# Editing a nanobody against a ribonuclease P protein

Our target is the protein component of ribonuclease P from Katanobacteria.

Target sequence: MLLSNERLTKSNDINRVLSRGKKIHTPFFVLIYDNFSQDASVYAFVAGKKVGNAIKRNRAKRILREAVRTLEHKLPAGFRFVFVARKASSESTMPIVKNSIESIRSRIK

Starting nanobody, numbered sequentially along the chain: EVQLVESGGGLVQAGGSLRLSCVASGIDADLEFFAWYRQPPGNERDWVATIAMGGTFYADSVKGRFTVSRDNAKNTLYLQMNSLEPEDTATYYCWDLLDGIWGQGTLVTVSS

Structure prediction before any mutation:
């Protein structure tokens, strides 16, 4: 699991990233991110009603968290990351979603 | 295919009100992750307001004057703009986070 200091938890901060951050779309999620004033990156995982019911939303978030936690190479430092689940993530598996994250890693600047 | 169409812009005197609409097609009835942006003449596109995860969020410059809302039955987002100022003059865009889609924009001109 991600460490407590790697969690982006304040609603205002999450919404600032969602509103102004750089965006990368994939079939499973949208990654939104902006610069953070700290050395370490922080992460939030969200799932809306388009994903499905509470069970599907929680599954999508769990898959995304586990995919990030198990990356061979951590995402770049110095960012706030918000992963917004798309419907396909709840119907997928962690390894597939992990590969999707790894495929876009070099685009994070 | 997702498509966003803004309307409701026009000329209004300072202190006045306008309501902008953004009609979404090809999107289901639950409009969860949408935002309004504006581009003042000769400037970059600035964030105005976001509707996300059951909440609404506003740029400091519009708090208390602008309100976002939605009508899921009509797949429509609204931006109610009150107490308009000349600095609010811009082309207003609605934006869909999940599909990465912008509308074509609607011009709002606030005269002093």
């Amino acid at each position: 699991m991600l460490l407590s200091n790697e969690r982006l938890t304040k609603s205002n901060d999450i919404n600032r990233v969602l509103s102004r951050g750089k965006k990368i779309h994939t079939p499973f999620f949208v990654l939104i991110y902006d610069n953070f004033s700290q050395d370490a990156s922080v992460y939030a995982f969200v799932a809306g009603k388009k994903v499905g019911n509470a069970i599907k939303r929680n599954r999508a978030k769990r898959i995304l968290r586990e995919a990030v936690r198990t990356l061979e190479h951590k995402l770049p430092a110095g960012f706030r990351f918000v992963f917004v689940a798309r419907k396909a993530s709840s119907e997928s598996t962690m390894p597939i979603v992990k590969n999707s994250i790894e495929s876009i890693r070099s685009r994070i600047k | 295919e997702v498509q966003l169409v803004e309307s409701g812009g026009g000329l209004v005197q300072a202190g006045g009100s306008l309501r902008l609409s953004c009609v979404a097609s090809g999107i289901d009835a639950d409009l969860e992750f949408f935002a309004w942006y504006r581009q003042p003449p000769g400037n970059e596109r600035d964030w105005v307001a976001t509707i996300a995860m059951g909440g609404t969020f506003y740029a400091d410059s519009v708090k208390g004057r602008f309100t976002v809302s939605r009508d899921n039955a009509k797949n429509t987002l609204y931006l109610q703009m009150n107490s308009l100022e000349p600095e609010d003059t811009a082309t207003y865009y609605c934006w869909d986070l999940l599909d990465g889609i912008w509308g074509q924009g609607t011009l709002v001109t606030v005269s002093s």

Every structure here is a prediction, and every effect on binding is computed from those structures rather than measured.

## 1. Mutant L97W

We begin in the binder's CDR3 with L97W, and predicted affinity falls. In the starting design, Leu97 rests against Lys23 and Ile32 on the target's strands, while its backbone hydrogen-bonds to the target's His25. With tryptophan there, the complex cannot be modelled reliably. Perhaps the double ring is too bulky for the space. The starting design remains the incumbent.

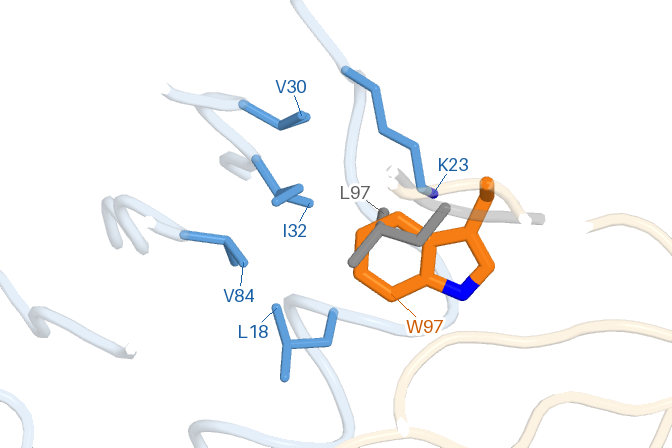
L97W near the target's Lys23 and Ile32, with the old side chain in gray, the new one in orange and target residues in blue. Dashes in these pictures mark polar contacts in a single prediction; some don't hold up in repeat predictions, and the text doesn't count them.

## 2. Mutant F33A, F57Y, D99T

Together, F33A, F57Y and D99T are expected to hurt badly. In the incumbent, Phe33 of CDR1 contacts the target's Gly48 and Val84, Phe57 of CDR2 lies against its Asn15, and Asp99 of CDR3 forms a salt bridge with its Arg86. The mutant has no dependable placement. Losing a ring or a charge could each be costly, but we cannot separate the edits.

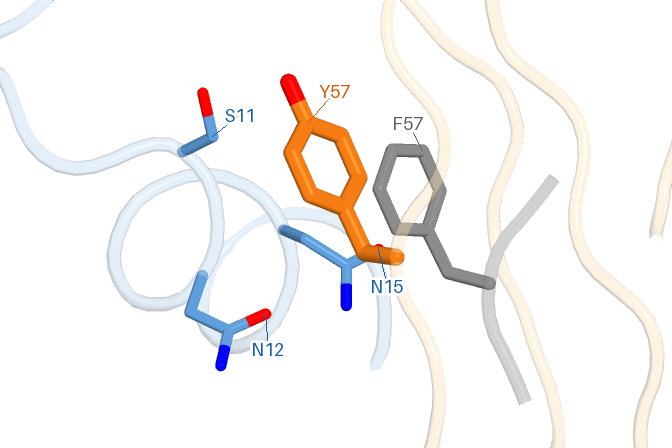
F57Y beside the target's Ser11, Asn12 and Asn15.

## 3. Mutant D30S, M53L, G55S

With D30S in CDR1, and M53L and G55S in CDR2, we get what is expected to be a stronger binder. Asp30 leaned on the target's Lys49, whereas serine only grazes Lys49 and Lys50. Leu53 keeps methionine's hydrophobic contact with the target's Val46, and Ser55 brushes its Asn15, where glycine had no lasting contact.

Elsewhere, the binder's Phe33 gains the target's Val46, and Leu97 gains its Val84. A snugger hydrophobic fit may be the reason, though no single edit can take the credit. This becomes the incumbent.

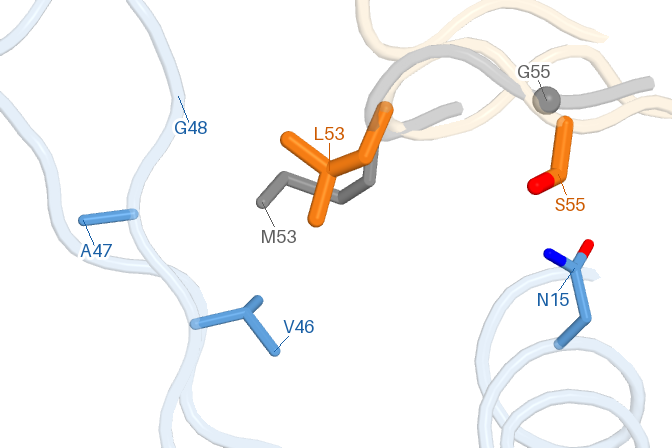
M53L and G55S with the target's Asn15, Val46, Ala47 and Gly48.

## 4. Mutant E32Y

Next comes E32Y in CDR1, and predicted affinity falls sharply. The binder's Glu32 sits against the target's Gly48 and Lys49 and hydrogen-bonds to the backbone of that lysine. With tyrosine, the binding arrangement becomes uncertain. An acidic group plausibly suits this positively charged spot much better than a large neutral ring. We keep glutamate.

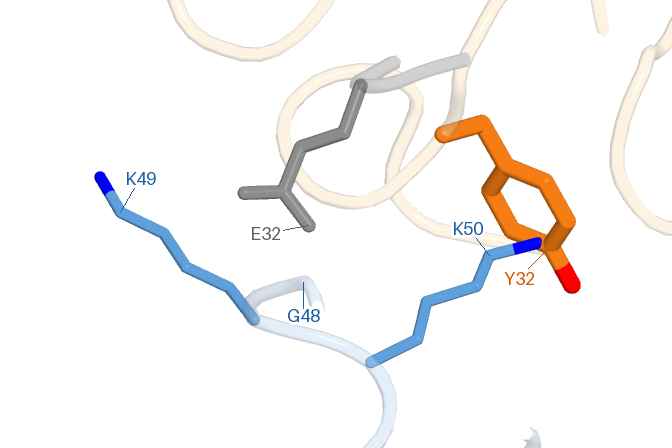
E32Y laid onto the earlier design's pose, by the target's Gly48, Lys49 and Lys50.

## 5. Mutant L97G

L97G is expected to make a far weaker binder. In the incumbent, Leu97 nestles among the target's Leu18, Val30, Ile32 and Val84. Glycine has no side chain to offer them, and no trustworthy complex emerges. Recall that tryptophan also lost ground, so the inference is that this patch needs a hydrophobic group of the proper size. Leucine stays.

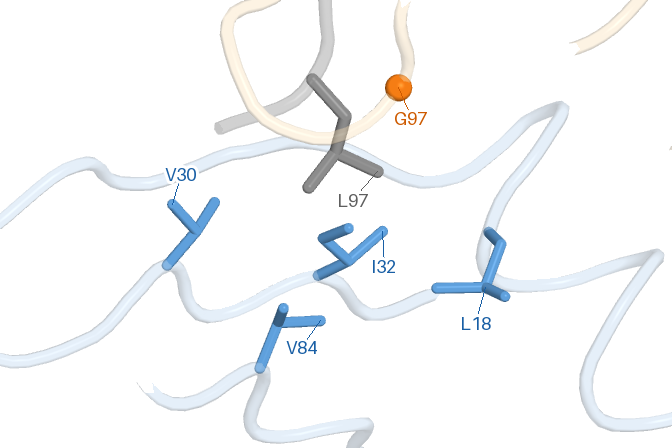
L97G among the target's Leu18, Val30, Ile32 and Val84.

## 6. Mutant I27D, L53F, F57Q

Predicted affinity falls when I27D in CDR1 joins L53F and F57Q in CDR2. Asp27 gives up isoleucine's faint touch on the target's Lys50. Phe53 reaches beyond the target's Val46 to Ile14 and Leu18. Gln57 hydrogen-bonds to the target's Asn12 and lies along Asn15 and Arg16, where phenylalanine rested on the two asparagines.

That sounds promising, but the binder's Phe33 loses its contact with the target's Val46. The new ring at 53 may be competing with it, though the edits are not tested separately. The incumbent stands.

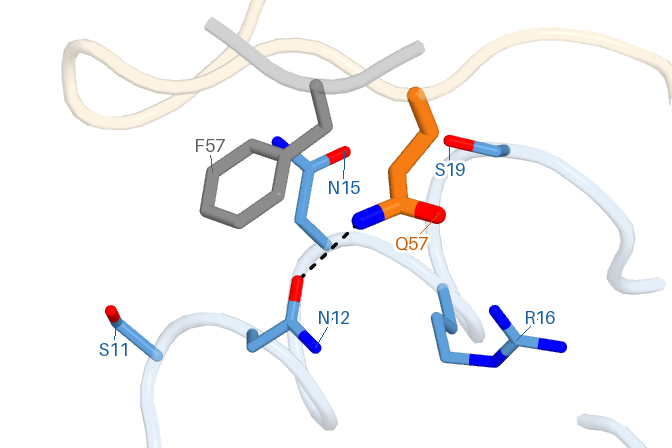
F57Q with the target's Asn12, Asn15 and Arg16.

## 7. Mutant D28N, F33L, L97V

The combination of D28N, F33L and L97V is expected to hurt severely, and we discard it. Before the edits, the binder's Asp28 contacts the target's Lys50, Phe33 covers its Val46, Gly48 and Val84, and Leu97 fills the neighboring hydrophobic patch. Afterward, the model cannot place the binder with confidence. Leucine and valine are both hydrophobic, but each is smaller than the residue it replaces, so underfilling is one possible explanation.

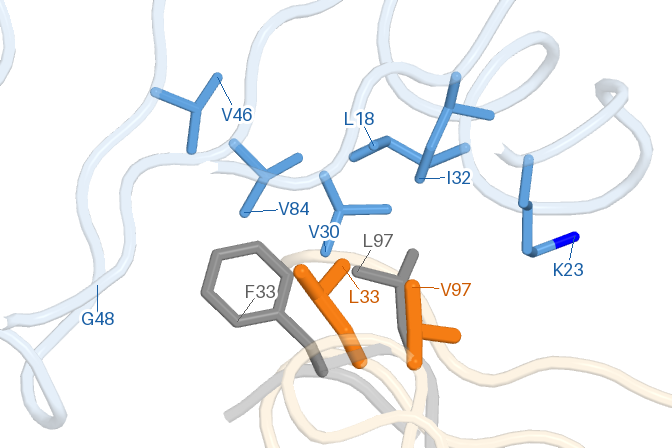
L97V and F33L near the target's Leu18, Ile32, Val46 and Val84.

## 8. Mutant L98E

Now take L98E in CDR3: predicted affinity rises. Leu98 touched the target's Lys50 and Val84. Glutamate keeps the lysine contact, lets go of the valine, and makes a hydrogen bond from its own backbone to the target's Arg86. A negative charge probably suits these basic neighbors, although the model shows no salt bridge from it. We carry Glu98 forward.

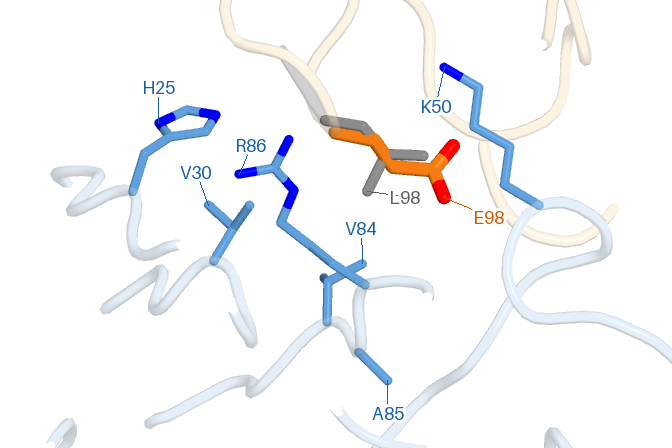
L98E with the target's Lys50, Val84 and Arg86.

## 9. Mutant F33M, S55P, L97Y

A mutant carrying F33M, S55P and L97Y is expected to be a much weaker binder. The incumbent's Phe33 contacts the target's Leu18, Val46 and Val84, and Leu97 meets its Val30, Ile32 and Val84. Ser55 only skims the target's Ser11 and Asn15. The mutant's position is too uncertain to read. Reshaping both hydrophobic side chains may be the trouble, but proline could also distort CDR2. We keep none of these edits.

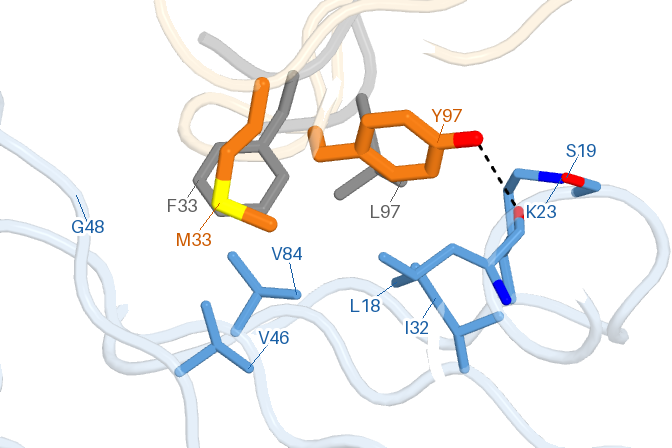
L97Y and F33M near the target's Leu18, Ile32, Val46 and Val84.

## 10. Mutant F33Y

F33Y adds just a hydroxyl group, and it is expected to hurt. Tyr33 keeps phenylalanine's contact with the target's Leu18 but loses Val46 and Val84, and the binder's Leu97 slips off the target's Val30. The binder's Tyr37 gains a hydrogen bond to the target's Lys23, and Leu53 reaches its Ile14, evidently without making up the loss. The hydroxyl seems to unsettle a close nonpolar fit, so Phe33 stays.

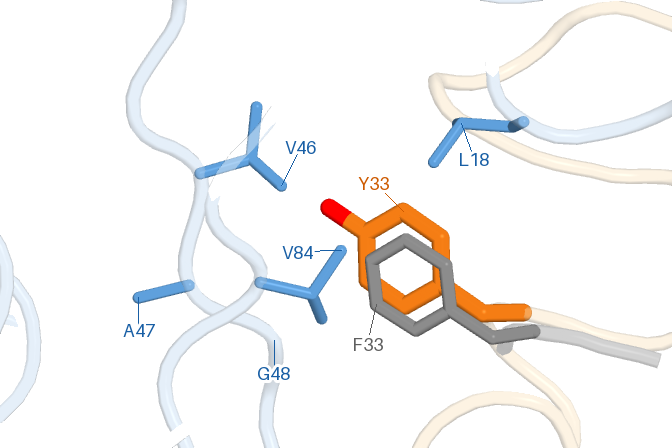
F33Y with the target's Leu18, Val46 and Val84.

## 11. Mutant E32D

E32D shortens an acidic side chain by one carbon, and it is expected to help. Like glutamate, Asp32 lies against the target's Gly48 and Lys49 and hydrogen-bonds to the lysine's backbone. The binder's Ser30 also settles against that lysine. The contacts change too little to explain much, but a shorter, less flexible acid may hold CDR1 in place more easily. This is our new incumbent.

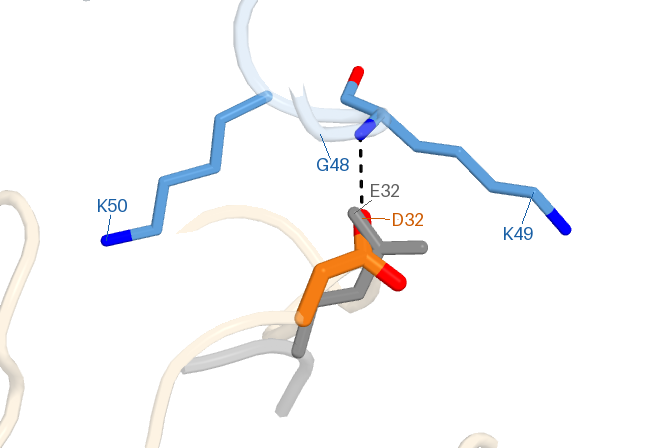
E32D beside the target's Gly48, Lys49 and Lys50.

## 12. Mutant F33E

With F33E, predicted affinity falls steeply. The incumbent's Phe33 rests on the target's Leu18, Val46, Ala47 and Val84, all nonpolar, and the glutamate mutant yields no credible complex. Burying a charge there would mean stripping away its water with no partner to compensate. So even on a target rich in lysine and arginine, an acid appears to need the proper neighbors. We retain the ring.

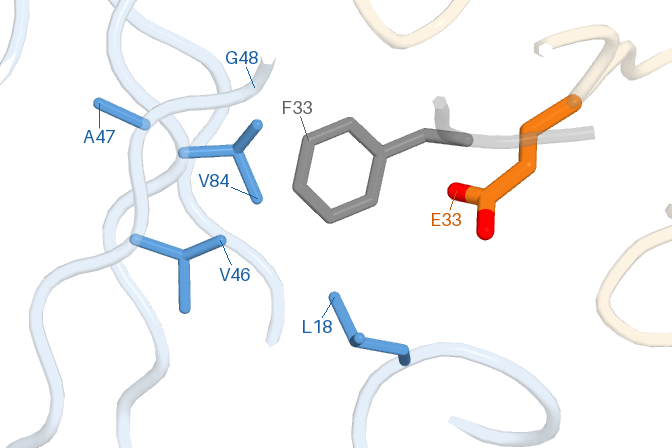
F33E among the target's Leu18, Val46, Ala47 and Val84.

## 13. Mutant D28G, F57A

D28G and F57A together are expected to give a stronger binder. By now the binder's Asp28 has no persistent contact, and glycine there just brushes the target's Lys50. Phe57 lay on the target's Asn15 and Arg16, while alanine only grazes Asn15 and Ser19.

Meanwhile, the backbone of the binder's Ser55 gains a hydrogen bond to the target's Asn15, and Ser30 loosens from its Lys49. Removing the ring may let CDR2 settle against the target's helix, but the glycine could matter too. Both edits go forward.

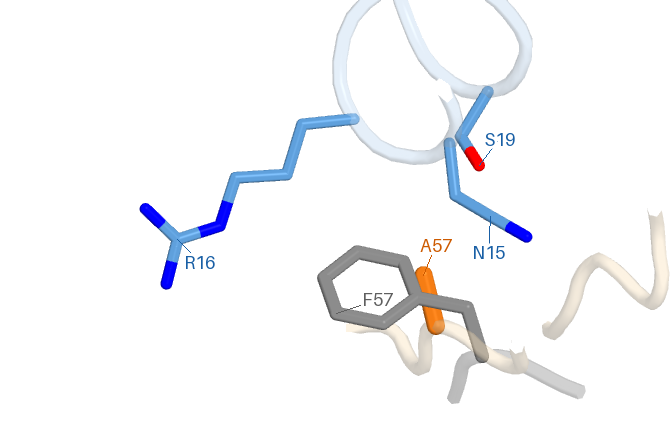
F57A with the target's Asn15, Arg16 and Ser19.

## 14. Mutant A29V, F34Y

Predicted affinity rises with A29V and F34Y, both in CDR1. Neither alanine nor valine at 29 holds a contact with the target. Phe34 has none either, and Tyr34 only just reaches the target's Lys50. The binder's Ser30 does regain the target's Lys49. These contacts hardly explain the result; an indirect effect on the loop's shape is possible. The pair joins the incumbent.

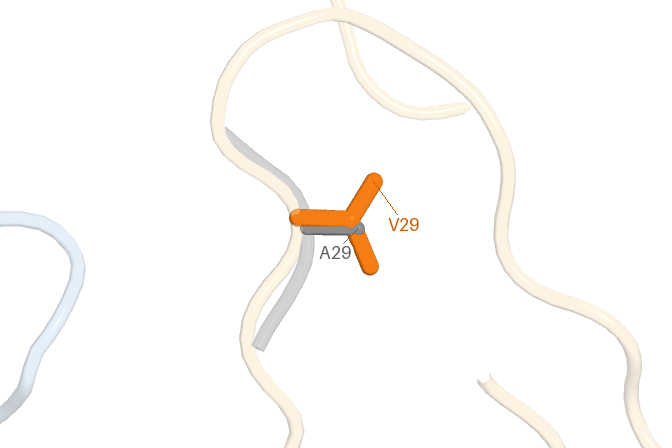
A29V, with no target residue close enough to be drawn.

## 15. Mutant F33A

Here we have F33A on its own, and it is expected to be a far weaker binder. The ring that spans the target's Leu18, Val46, Ala47 and Val84 shrinks to a methyl group, and the predicted complex becomes unreliable. This time the loss belongs to one edit. Taken with tyrosine and glutamate, it suggests that the site needs both bulk and a nonpolar surface. The incumbent is unchanged.

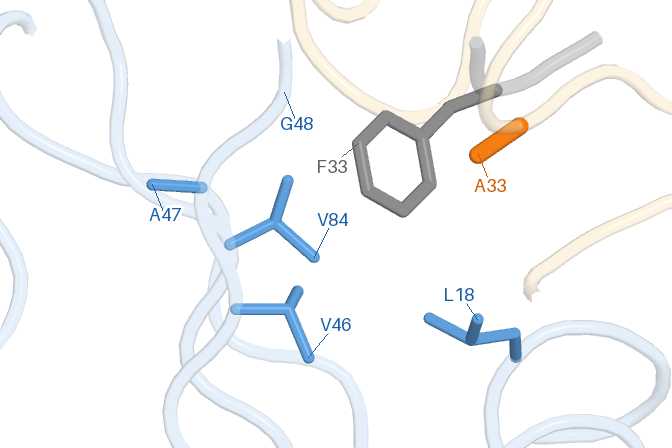
F33A facing the target's Leu18, Val46, Ala47 and Val84.

## 16. Mutant D96Y

D96Y, in CDR3, is expected to hurt greatly. Asp96 forms a salt bridge with the target's Lys50, which tyrosine scarcely touches. The binder's Ser55 also loses its hydrogen bond to the target's Asn15, and Trp95 comes off its His25, although Phe33 gains its Gly48. We can infer that the charge pair, or aspartate's compact shape, helps seat the wider interface. Asp96 stays.

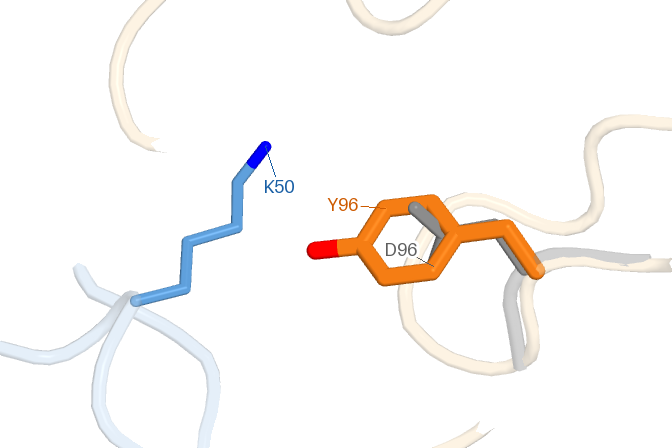
D96Y beside the target's Lys50.

## 17. Mutant S30G

S30G leaves predicted affinity about the same. The binder's Ser30 rests against the target's Lys49, whereas glycine makes only a glancing contact with its Lys50. Apparently the serine's contact contributes little. With nothing gained, we keep the incumbent.

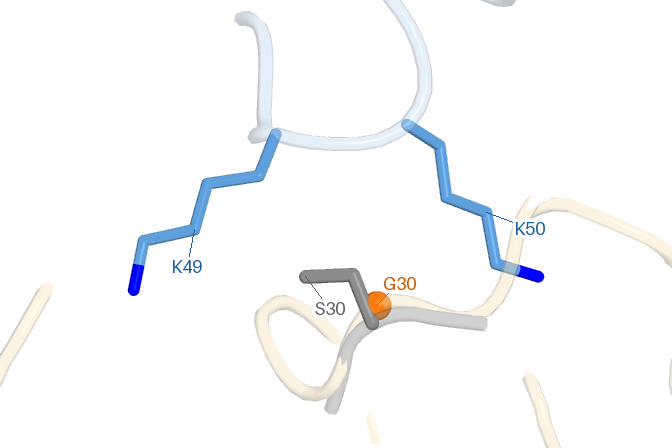
S30G near the target's Lys49 and Lys50.

## 18. Mutant G28D, F33H, D99Y

Under G28D, F33H and D99Y, predicted affinity falls a long way. The incumbent's Gly28 just skims the target's Lys50, Phe33 covers the hydrophobic patch, and Asp99 forms salt bridges with the target's Lys50 and Arg86. We get no reliable picture of the mutant bound. Histidine is more polar than phenylalanine, and tyrosine cannot replace a negative charge, so either could be responsible. The whole set is dropped.

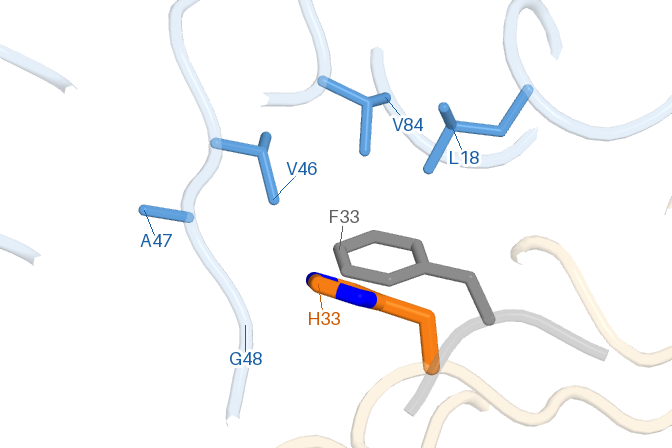
F33H with the target's Leu18, Val46, Ala47 and Val84.

## 19. Mutant S30N

S30N is expected neither to help nor to hurt appreciably. Asn30 keeps serine's contact with the target's Lys49 and extends to its Lys50. Since glycine makes little difference either, this position seems tolerant of small neutral residues, whatever they touch. Serine stays.

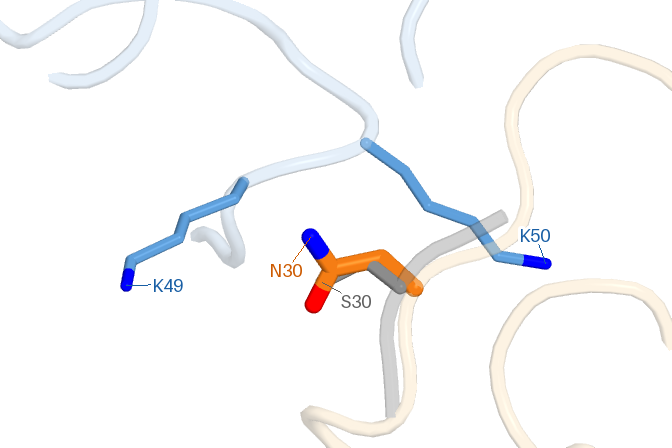
S30N beside the target's Lys49 and Lys50.

## The final design and what the target wants

The best design is the incumbent from mutant 14, carrying D28G, A29V, D30S, E32D, F34Y, M53L, G55S, F57A and L98E. Its interface is confidently modelled, and it is expected to be a far stronger binder than the starting nanobody.

Final sequence: EVQLVESGGGLVQAGGSLRLSCVASGIGVSLDFYAWYRQPPGNERDWVATIALGSTAYADSVKGRFTVSRDNAKNTLYLQMNSLEPEDTATYYCWDLEDGIWGQGTLVTVSS

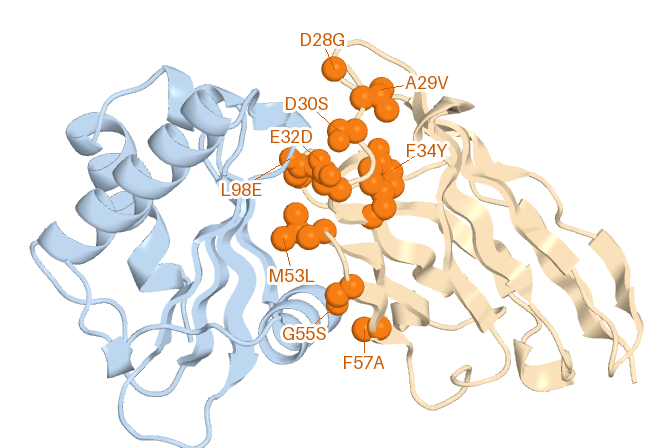
The whole final complex, with the target in pale blue, the binder in pale orange and side chains that differ from the start as orange spheres.

So what do the predictions favor? First, a closely fitted hydrophobic center. The binder's Phe33 covers the target's Leu18, Val46, Ala47 and Val84, with Leu53 also on Val46. The binder's Leu97 meets the target's Leu18, Val30, Ile32 and Val84, and its backbone bonds to His25. Every mutant that replaces Phe33 or Leu97 is predicted to bind more weakly.

Second, they favor acids beside the target's basic residues. The binder's Asp32 hydrogen-bonds to the backbone of the target's Lys49 and, in the final model, forms a salt bridge with it too. The binder's Asp96 pairs with the target's Lys50, Asp99 pairs with both Lys50 and Arg86, and Glu98 contacts the same residues.

Third, they are consistent with small residues in CDR2, where Ser55 hydrogen-bonds to the target's Asn15 and alanine serves at 57, though both arrive alongside other edits. The binder's Trp47, Thr50 and Trp95 complete the interface, at the target's Ser19, Arg20, Lys23 and His25, but go untested.

The predictions argue against shrinking the binder's Phe33 or making it polar, against a very small or very large residue at 97, and against tyrosine in place of the acids at 32 and 96. They favor a side chain whose size and charge match its immediate neighbors over one that simply touches more of the target.